The target was a peptidase C39 domain-containing protein from Bacillota, and the sequence used may represent a single domain of it. The binding site lay across several β-strands and the loops and helices beside them.

Target sequence: MKYTFVKQHDATDCGAACLAMICLYYKKETTITKLRDMMVTDLKGTNLIGLSKCCDELGFTSQAVRVDREGFLSKYTLPAIANVITKEGLSHFVVIFKITDKHVIIGDPAKDLMRMGIDEFYIDFTGTLFVLSPNQKFSEDKIKSEKTFDYISNKLWE

Starting minibinder, 65 residues: DHIFVYKSLEDLEAYIIVLMKYNPKINDDEFEELKDLYAKAYSSKDGTEEDKQELQDYMDRIDNR

Predicted starting complex, target first:
Amino acid sequence: MKYTFVKQHDATDCGAACLAMICLYYKKETTITKLRDMMVTDLKGTNLIGLSKCCDELGFTSQAVRVDREGFLSKYTLPAIANVITKEGLSHFVVIFKITDKHVIIGDPAKDLMRMGIDEFYIDFTGTLFVLSPNQKFSEDKIKSEKTFDYISNKLWE
Amino acid sequence: DHIFVYKSLEDLEAYIIVLMKYNPKINDDEFEELKDLYAKAYSSKDGTEEDKQELQDYMDRIDNR
């Protein structure tokens, strides 16, 4: 399987599960529990505000945008997070891993890793994308973790 | 022109809340039209008063059926 899937623990975790999938895509280990803790510090925020704050702490540059169909099919950094409305009328988040001319590869935290037709996906899509990419903080934090491990190892052998 | 950066996350959440309110009342074509009308009225650049009124009239028609 090319993309790592993370299933939400319950319906409140979809945003955290999306970020977990994206962290794993960039090879940073994490858990839904850790990401939920970061998002909970925004007690008045919605899922979008919590996502933005969590991205800042993780070292992602992020921006929430709205697209029409041509914008959806344009080039932006993937994976990204998309907002959809469920059949029950609830806001939900999914990861878009890849878009081809006919299909979208989706990580839906409530379901599974899925391949969908573009028109099929677009029916429930609000047009809201959360676009993100790792910044220098993300790279520096990863390097510091590796150096800390090496330092501890060396101390043990002195 | 095809990507709209909202002025704030709060504005974007307000849009999503409107979609949640109307989604169970409308079909897929109407949902798409609601998204388009909202973008004209309240994207990164505020629409005209006519654009805002058109959106409101549309929502009122849905509420009255």

All structures and outcomes described here were computed, and none was tested experimentally.

In the starting model, a short binder strand paired with the target's backbone at Arg66. The binder's first helix lay over target Leu48, Ile49, Ile85 and Thr126, and its second reached target Ile123 and Phe125. Each trial made one swap in the parent, meaning the best binder up to that point.

## Trial 1: Leu19

With leucine 19 changed to alanine, the target was predicted to be engaged far less well than by the parent. The leucine, in the binder's first helix, had rested against target Thr126, and the variant could not be placed reliably. Alanine's lone methyl group was probably too short to preserve that packing.

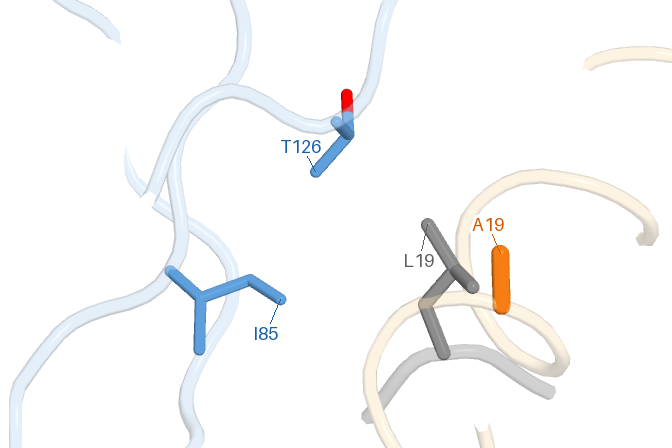
Leucine 19 (gray) to alanine (orange), with target Ile85 and Thr126 in blue. Here and below, any dashes link polar atoms that lie close in one sampled model; some don't hold up in repeat predictions, and the text doesn't count them.

## Trial 2: Glu13

As long as it carried glutamate 13 to histidine, the binder was expected to fall far short of the parent. From the first helix, the glutamate had hydrogen-bonded to target Thr46 and the backbone of Ile49, while also touching Leu48. No dependable binding mode emerged with histidine, whose ring may have been unable to reproduce the carboxylate's hydrogen bonds.

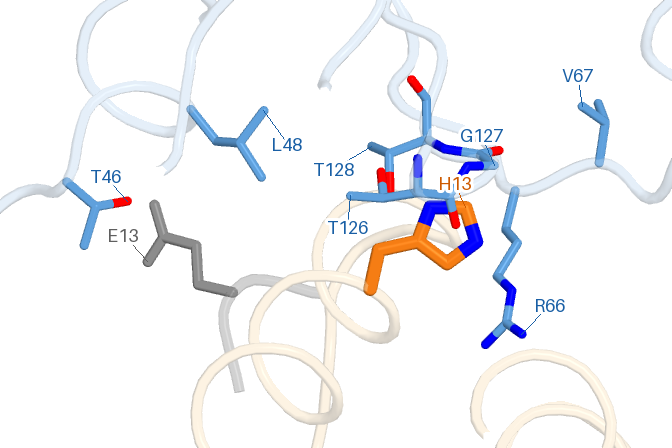
Glutamate 13 to histidine, overlaid on the parent's pose, with target residues including Thr46, Leu48 and Arg66.

## Trial 3: Tyr38

Versus the parent, tyrosine 38 to phenylalanine gave far weaker predicted binding. The swap removed only a hydroxyl group from the second helix, yet left the binder's placement uncertain. The tyrosine had made no consistent contact with the target, so the contacts did not explain the loss.

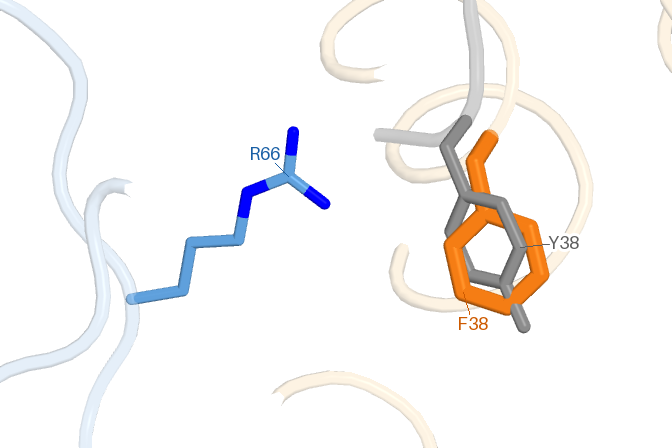
Tyrosine 38 to phenylalanine, overlaid on the parent's pose, with target Arg66.

## Trial 4: Ile16

The binder bearing isoleucine 16 to tyrosine underperformed the parent by a wide margin in the predictions. The isoleucine, in the first helix, had fitted among target Leu48, Asn83 and Thr128. The variant had no well-defined position on the target, plausibly because a long, rigid phenol could not occupy a space suited to a compact, branched side chain.

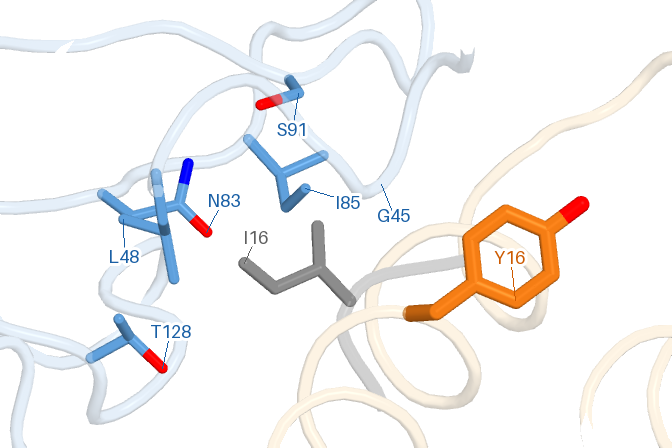
Isoleucine 16 to tyrosine, with target residues including Leu48, Asn83 and Thr128.

## Trial 5: Leu19

For leucine 19 to phenylalanine, predicted affinity was sharply down. The parent's contact with target Thr126 gave way to a complex too uncertain to interpret. Taken with the alanine result, this suggested that hydrophobicity alone was insufficient here and that leucine's size and shape mattered.

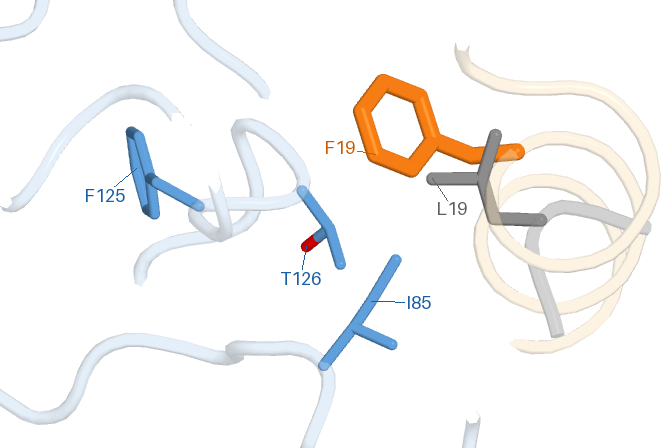
Leucine 19 to phenylalanine, with target Ile85, Phe125 and Thr126.

## Trial 6: Glu13

Glutamate 13 to leucine was predicted to leave the binder holding the target far less tightly. No reliable pose was obtained. Leucine offered similar bulk but could not hydrogen-bond to target Thr46 or the Ile49 backbone, which suggested, as histidine had, a need for the carboxylate.

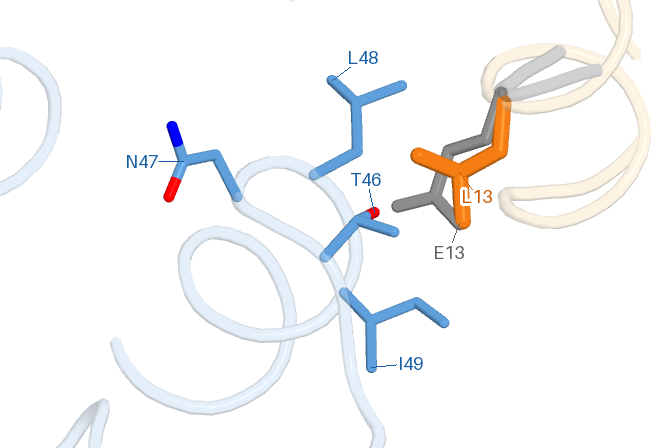
Glutamate 13 to leucine, overlaid on the parent's pose, with target Thr46, Asn47, Leu48 and Ile49.

## Trial 7: Ala39

With alanine 39 changed to leucine, modelled engagement of the target was far poorer than the parent's. The alanine, in the second helix, had only grazed target Arg66. The variant's placement was unresolved, but the larger side chain may have crowded that arginine or the binder's own neighbouring residues.

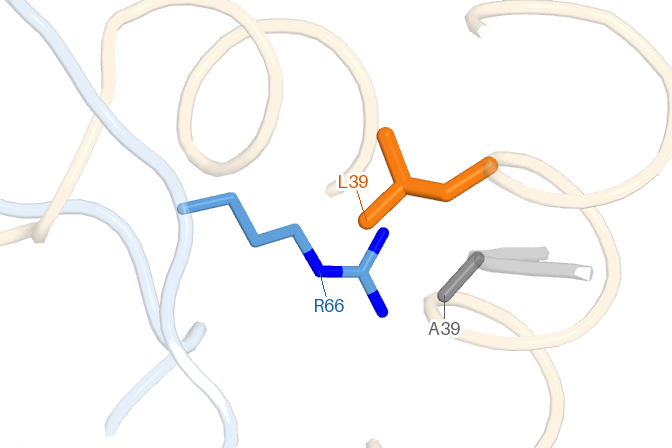
Alanine 39 to leucine, overlaid on the parent's pose, with target Arg66.

## Trial 8: Ile16

When it included isoleucine 16 to methionine, the binder was expected to underperform the parent. The complex was too uncertain to show whether packing against target Leu48, Asn83 and Thr128 survived. The loss was smaller than with tyrosine, perhaps because flexible methionine was easier to accommodate, although it still lacked isoleucine's branched shape.

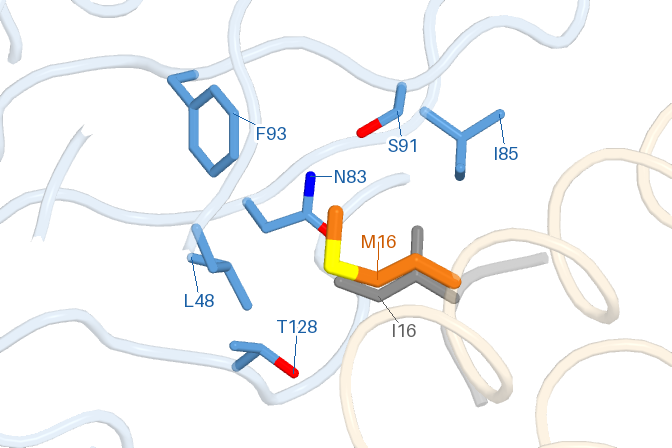
Isoleucine 16 to methionine, with target residues including Leu48, Asn83, Phe93 and Thr128.

## Trial 9: Lys35

Relative to the parent, lysine 35 to aspartate weakened computed binding. The lysine, in the second helix, had hydrogen-bonded to the backbone of target Phe125 and lain against Thr126, while its own backbone bonded to target Arg66. Aspartate exchanged these contacts for packing and a salt bridge with Arg66.

Elsewhere, binder Leu12 reached target Val65, but binder Tyr15 lost its hold on Arg66 and binder Glu13 lost its bond to the target's Ile49 backbone. The new charge pair apparently did not repay these losses.

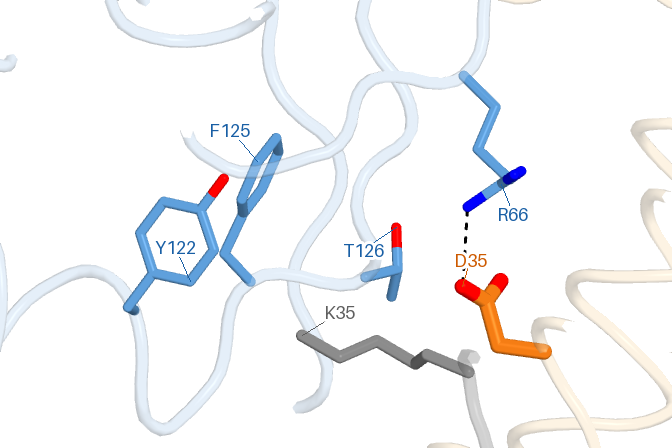
Lysine 35 to aspartate, with target Arg66, Tyr122, Phe125 and Thr126.

## Trial 10: His2

The binder bearing histidine 2 to asparagine fell far behind the parent in predicted binding. Sitting just before the binder's strand, the histidine had paired backbones with target Asp68 and had both hydrogen-bonded to and packed against Asp68 and Glu70. The variant found no convincing pose, and its shorter amide may have been unable to span the two acidic residues.

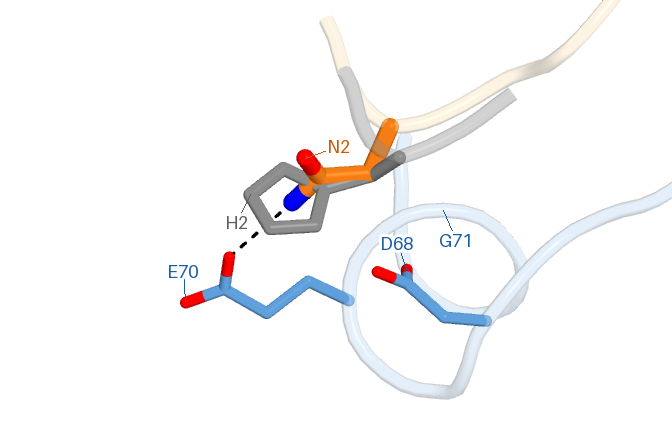
Histidine 2 to asparagine, with target Asp68, Glu70 and Gly71.

## Trial 11: Lys35

For lysine 35 to threonine, computed affinity dropped steeply. The variant could not be positioned with confidence. Like aspartate, threonine probably lacked the reach to bond to the backbone of target Phe125, and its β-branched side chain may also have suited the helix poorly.

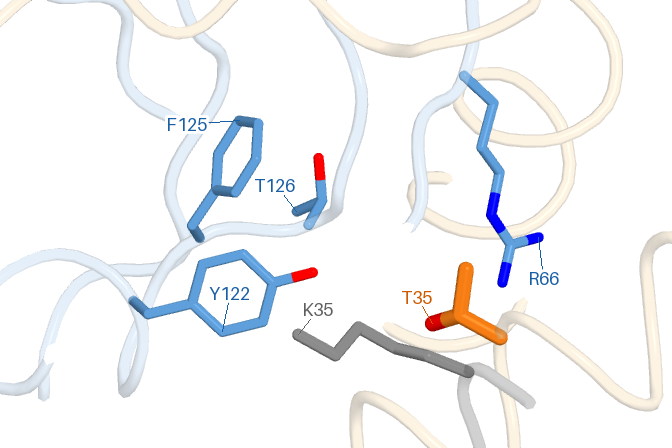
Lysine 35 to threonine, overlaid on the parent's pose, with target Arg66, Tyr122, Phe125 and Thr126.

## Trial 12: Leu12

Leucine 12 to alanine was predicted to leave the binder holding the target far more tightly. The leucine, in the first helix, had pressed against target Leu48, Ala64 and Thr128, whereas alanine only brushed Leu48. Binder Tyr6, however, gained a backbone-to-backbone hydrogen bond with target Ala64 and packing against Ala64 and Val65.

The leucine's bulk had probably held the two backbones apart, so that trimming it let the strand pairing extend. This appeared to outweigh the loss of binder Glu13's contacts with target Ile49 and binder Tyr15's hydrogen bond to target Arg66. The variant became the parent.

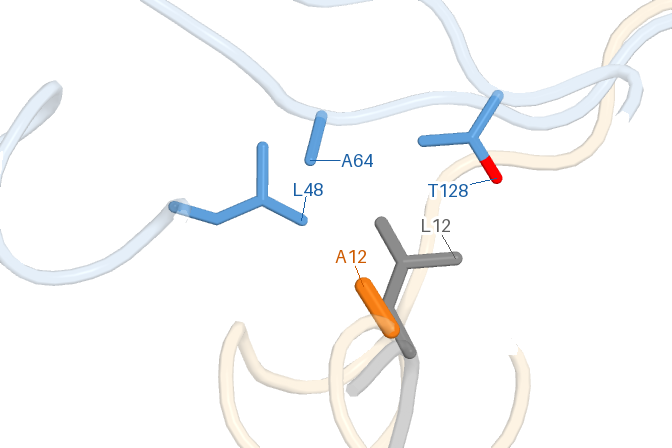
Leucine 12 to alanine, with target Leu48, Ala64 and Thr128.

## Trial 13: Phe4

With phenylalanine 4 changed to tyrosine, the target was predicted to be engaged about as well as by the new parent. This strand residue kept its backbone pairing with target Arg66 but no longer packed against it, while binder Asn23 gained hydrogen bonds to the backbone of target Ile85 and Thr86. These changes may have offset one another, and the swap was not retained.

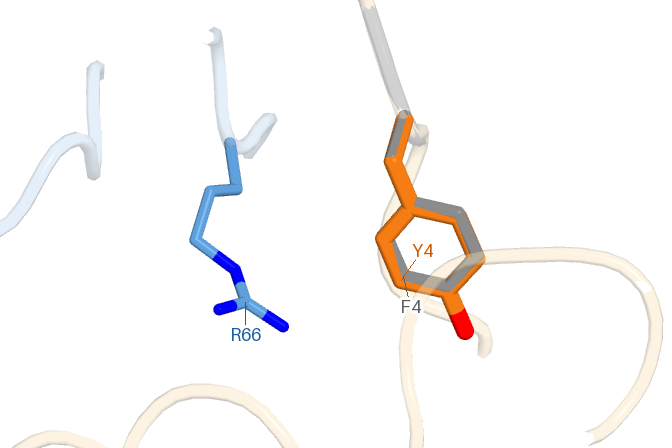
Phenylalanine 4 to tyrosine, with target Arg66.

## Trial 14: Ile3

Carrying isoleucine 3 to valine, the binder was expected to track the parent closely. Valine preserved the strand's hydrophobic contacts with target Val65 and Val67 but no longer reached Gly71, a contact that seemed to contribute little. The parent kept its isoleucine.

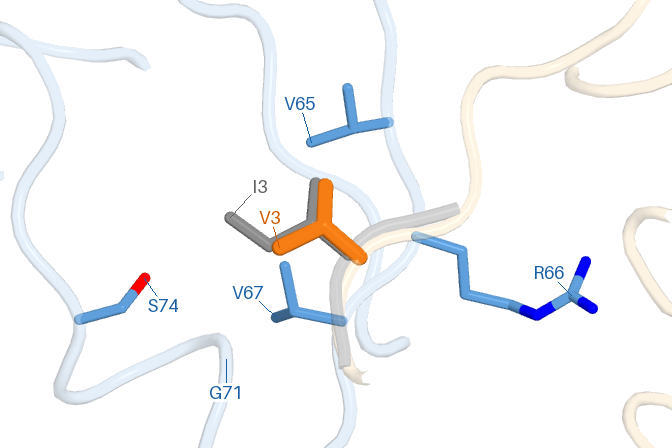
Isoleucine 3 to valine, with target residues including Val65, Val67 and Gly71.

## Trial 15: Asp1

Versus the parent, aspartate 1 to histidine gave about equal predicted binding. Neither residue made a lasting contact with the target from the binder's N-terminus. Binder Leu19 lost a contact with target Ile85 at no evident cost, and the swap was not carried forward.

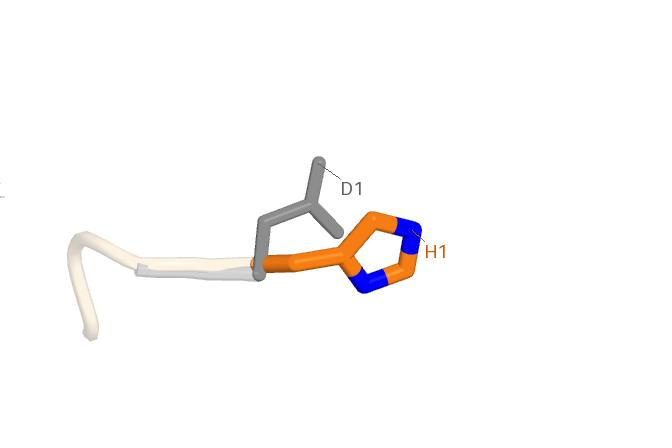
Aspartate 1 to histidine, with no target residue near enough to be drawn.

## Trial 16: Val5

The binder bearing valine 5 to threonine performed like the parent in the predictions. Both residues lay against target Gln63. Threonine shares valine's strand-favouring branched shape, which probably made the two interchangeable here. The parent was unchanged.

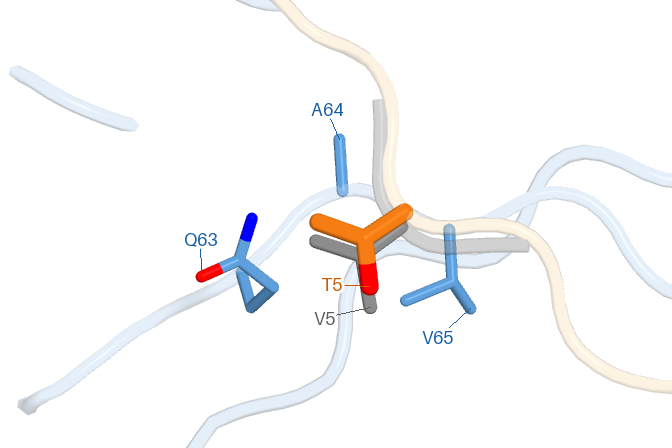
Valine 5 to threonine, with target Gln63, Ala64 and Val65.

## Trial 17: Leu19

For leucine 19 to tyrosine, predicted affinity fell greatly. Tyrosine kept the contacts that leucine made in this parent, with target Ile85 and Thr126, and added a hydrogen bond to the backbone of target Phe125. However, binder Lys35 lost its own bond to that backbone and its packing against Thr126. At target Ile85, binder Met20 gained contact and binder Asn23 lost it.

The ring may have displaced the lysine. With alanine and phenylalanine also disfavoured, the position appeared to need a medium-sized aliphatic side chain.

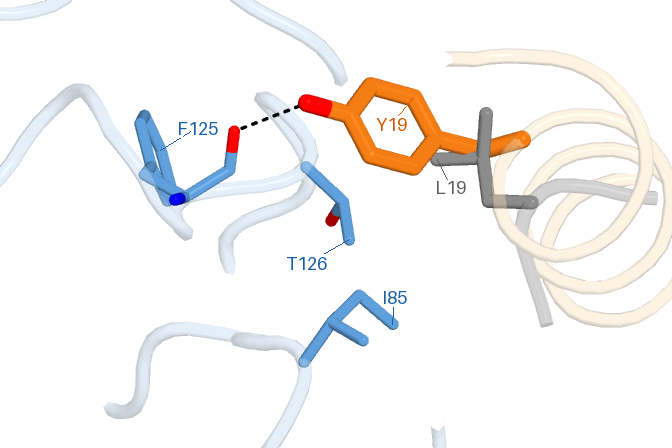
Leucine 19 to tyrosine, with target Ile85, Phe125 and Thr126.

## Trial 18: Asn23

Asparagine 23 to arginine was predicted to leave the binder holding the target more tightly. From the end of the first helix, arginine kept the contact with target Ile85, added packing against Lys87 and formed a salt bridge with Asp124. Binder Tyr15 also gained packing against target Thr126, as did binder Ile16 against target Thr46.

The arginine lay near the positive charge of Lys87, however, and binder Glu13 approached the like-charged target Asp42 and lost a hydrogen bond to the target's Leu48 backbone. The salt bridge and added packing probably outweighed these costs, and the swap was retained.

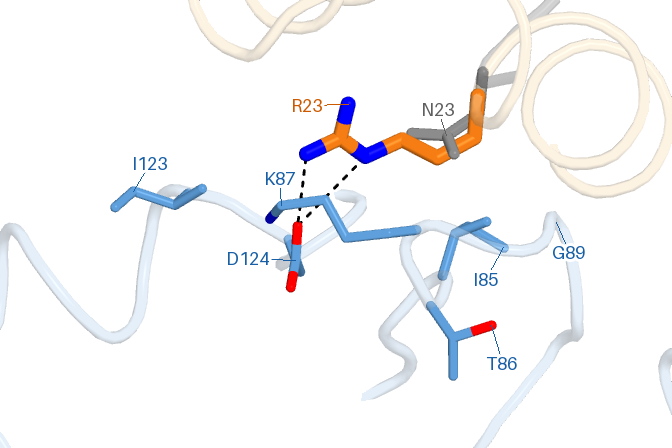
Asparagine 23 to arginine, with target residues including Ile85, Lys87 and Asp124.

## The resulting design and the target's preferences

The best design combined leucine 12 to alanine with asparagine 23 to arginine, and was predicted to bind far better than the starting design, with a confidently modelled interface.

Final sequence: DHIFVYKSLEDAEAYIIVLMKYRPKINDDEFEELKDLYAKAYSSKDGTEEDKQELQDYMDRIDNR

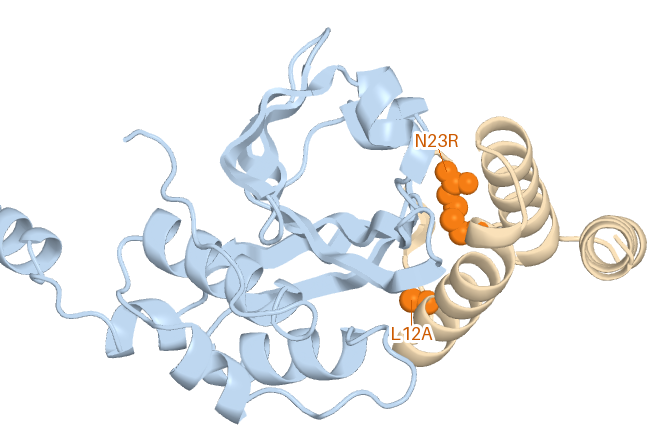
The final complex, with the target in pale blue, the binder in pale orange and the changed binder side chains, Ala12 and Arg23, as orange spheres.

The predictions favoured a binder whose backbone paired, at positions 2, 4 and 6, with target Asp68, Arg66 and Ala64. They preferred histidine at position 2, beside the target's acidic Asp68 and Glu70, and a small residue at 12, which apparently allowed the pairing to extend. Conservative swaps at positions 3 to 5 made little difference, as did histidine at 1.

Along the binder's helices, the predictions favoured a carboxylate at 13 for target Thr46, isoleucine at 16 for Leu48 and Asn83, and leucine at 19 for Ile85 and Thr126. Long basic side chains were preferred at 23, to reach target Asp124, and at 35, to reach the backbone of target Phe125.

They disfavoured aromatic rings at binder positions 16 and 19, methionine at 16, alanine at 19, leucine at 12 or 39, and removal of the Tyr38 hydroxyl. Short side chains at 35 were also disfavoured, even one that formed a new salt bridge.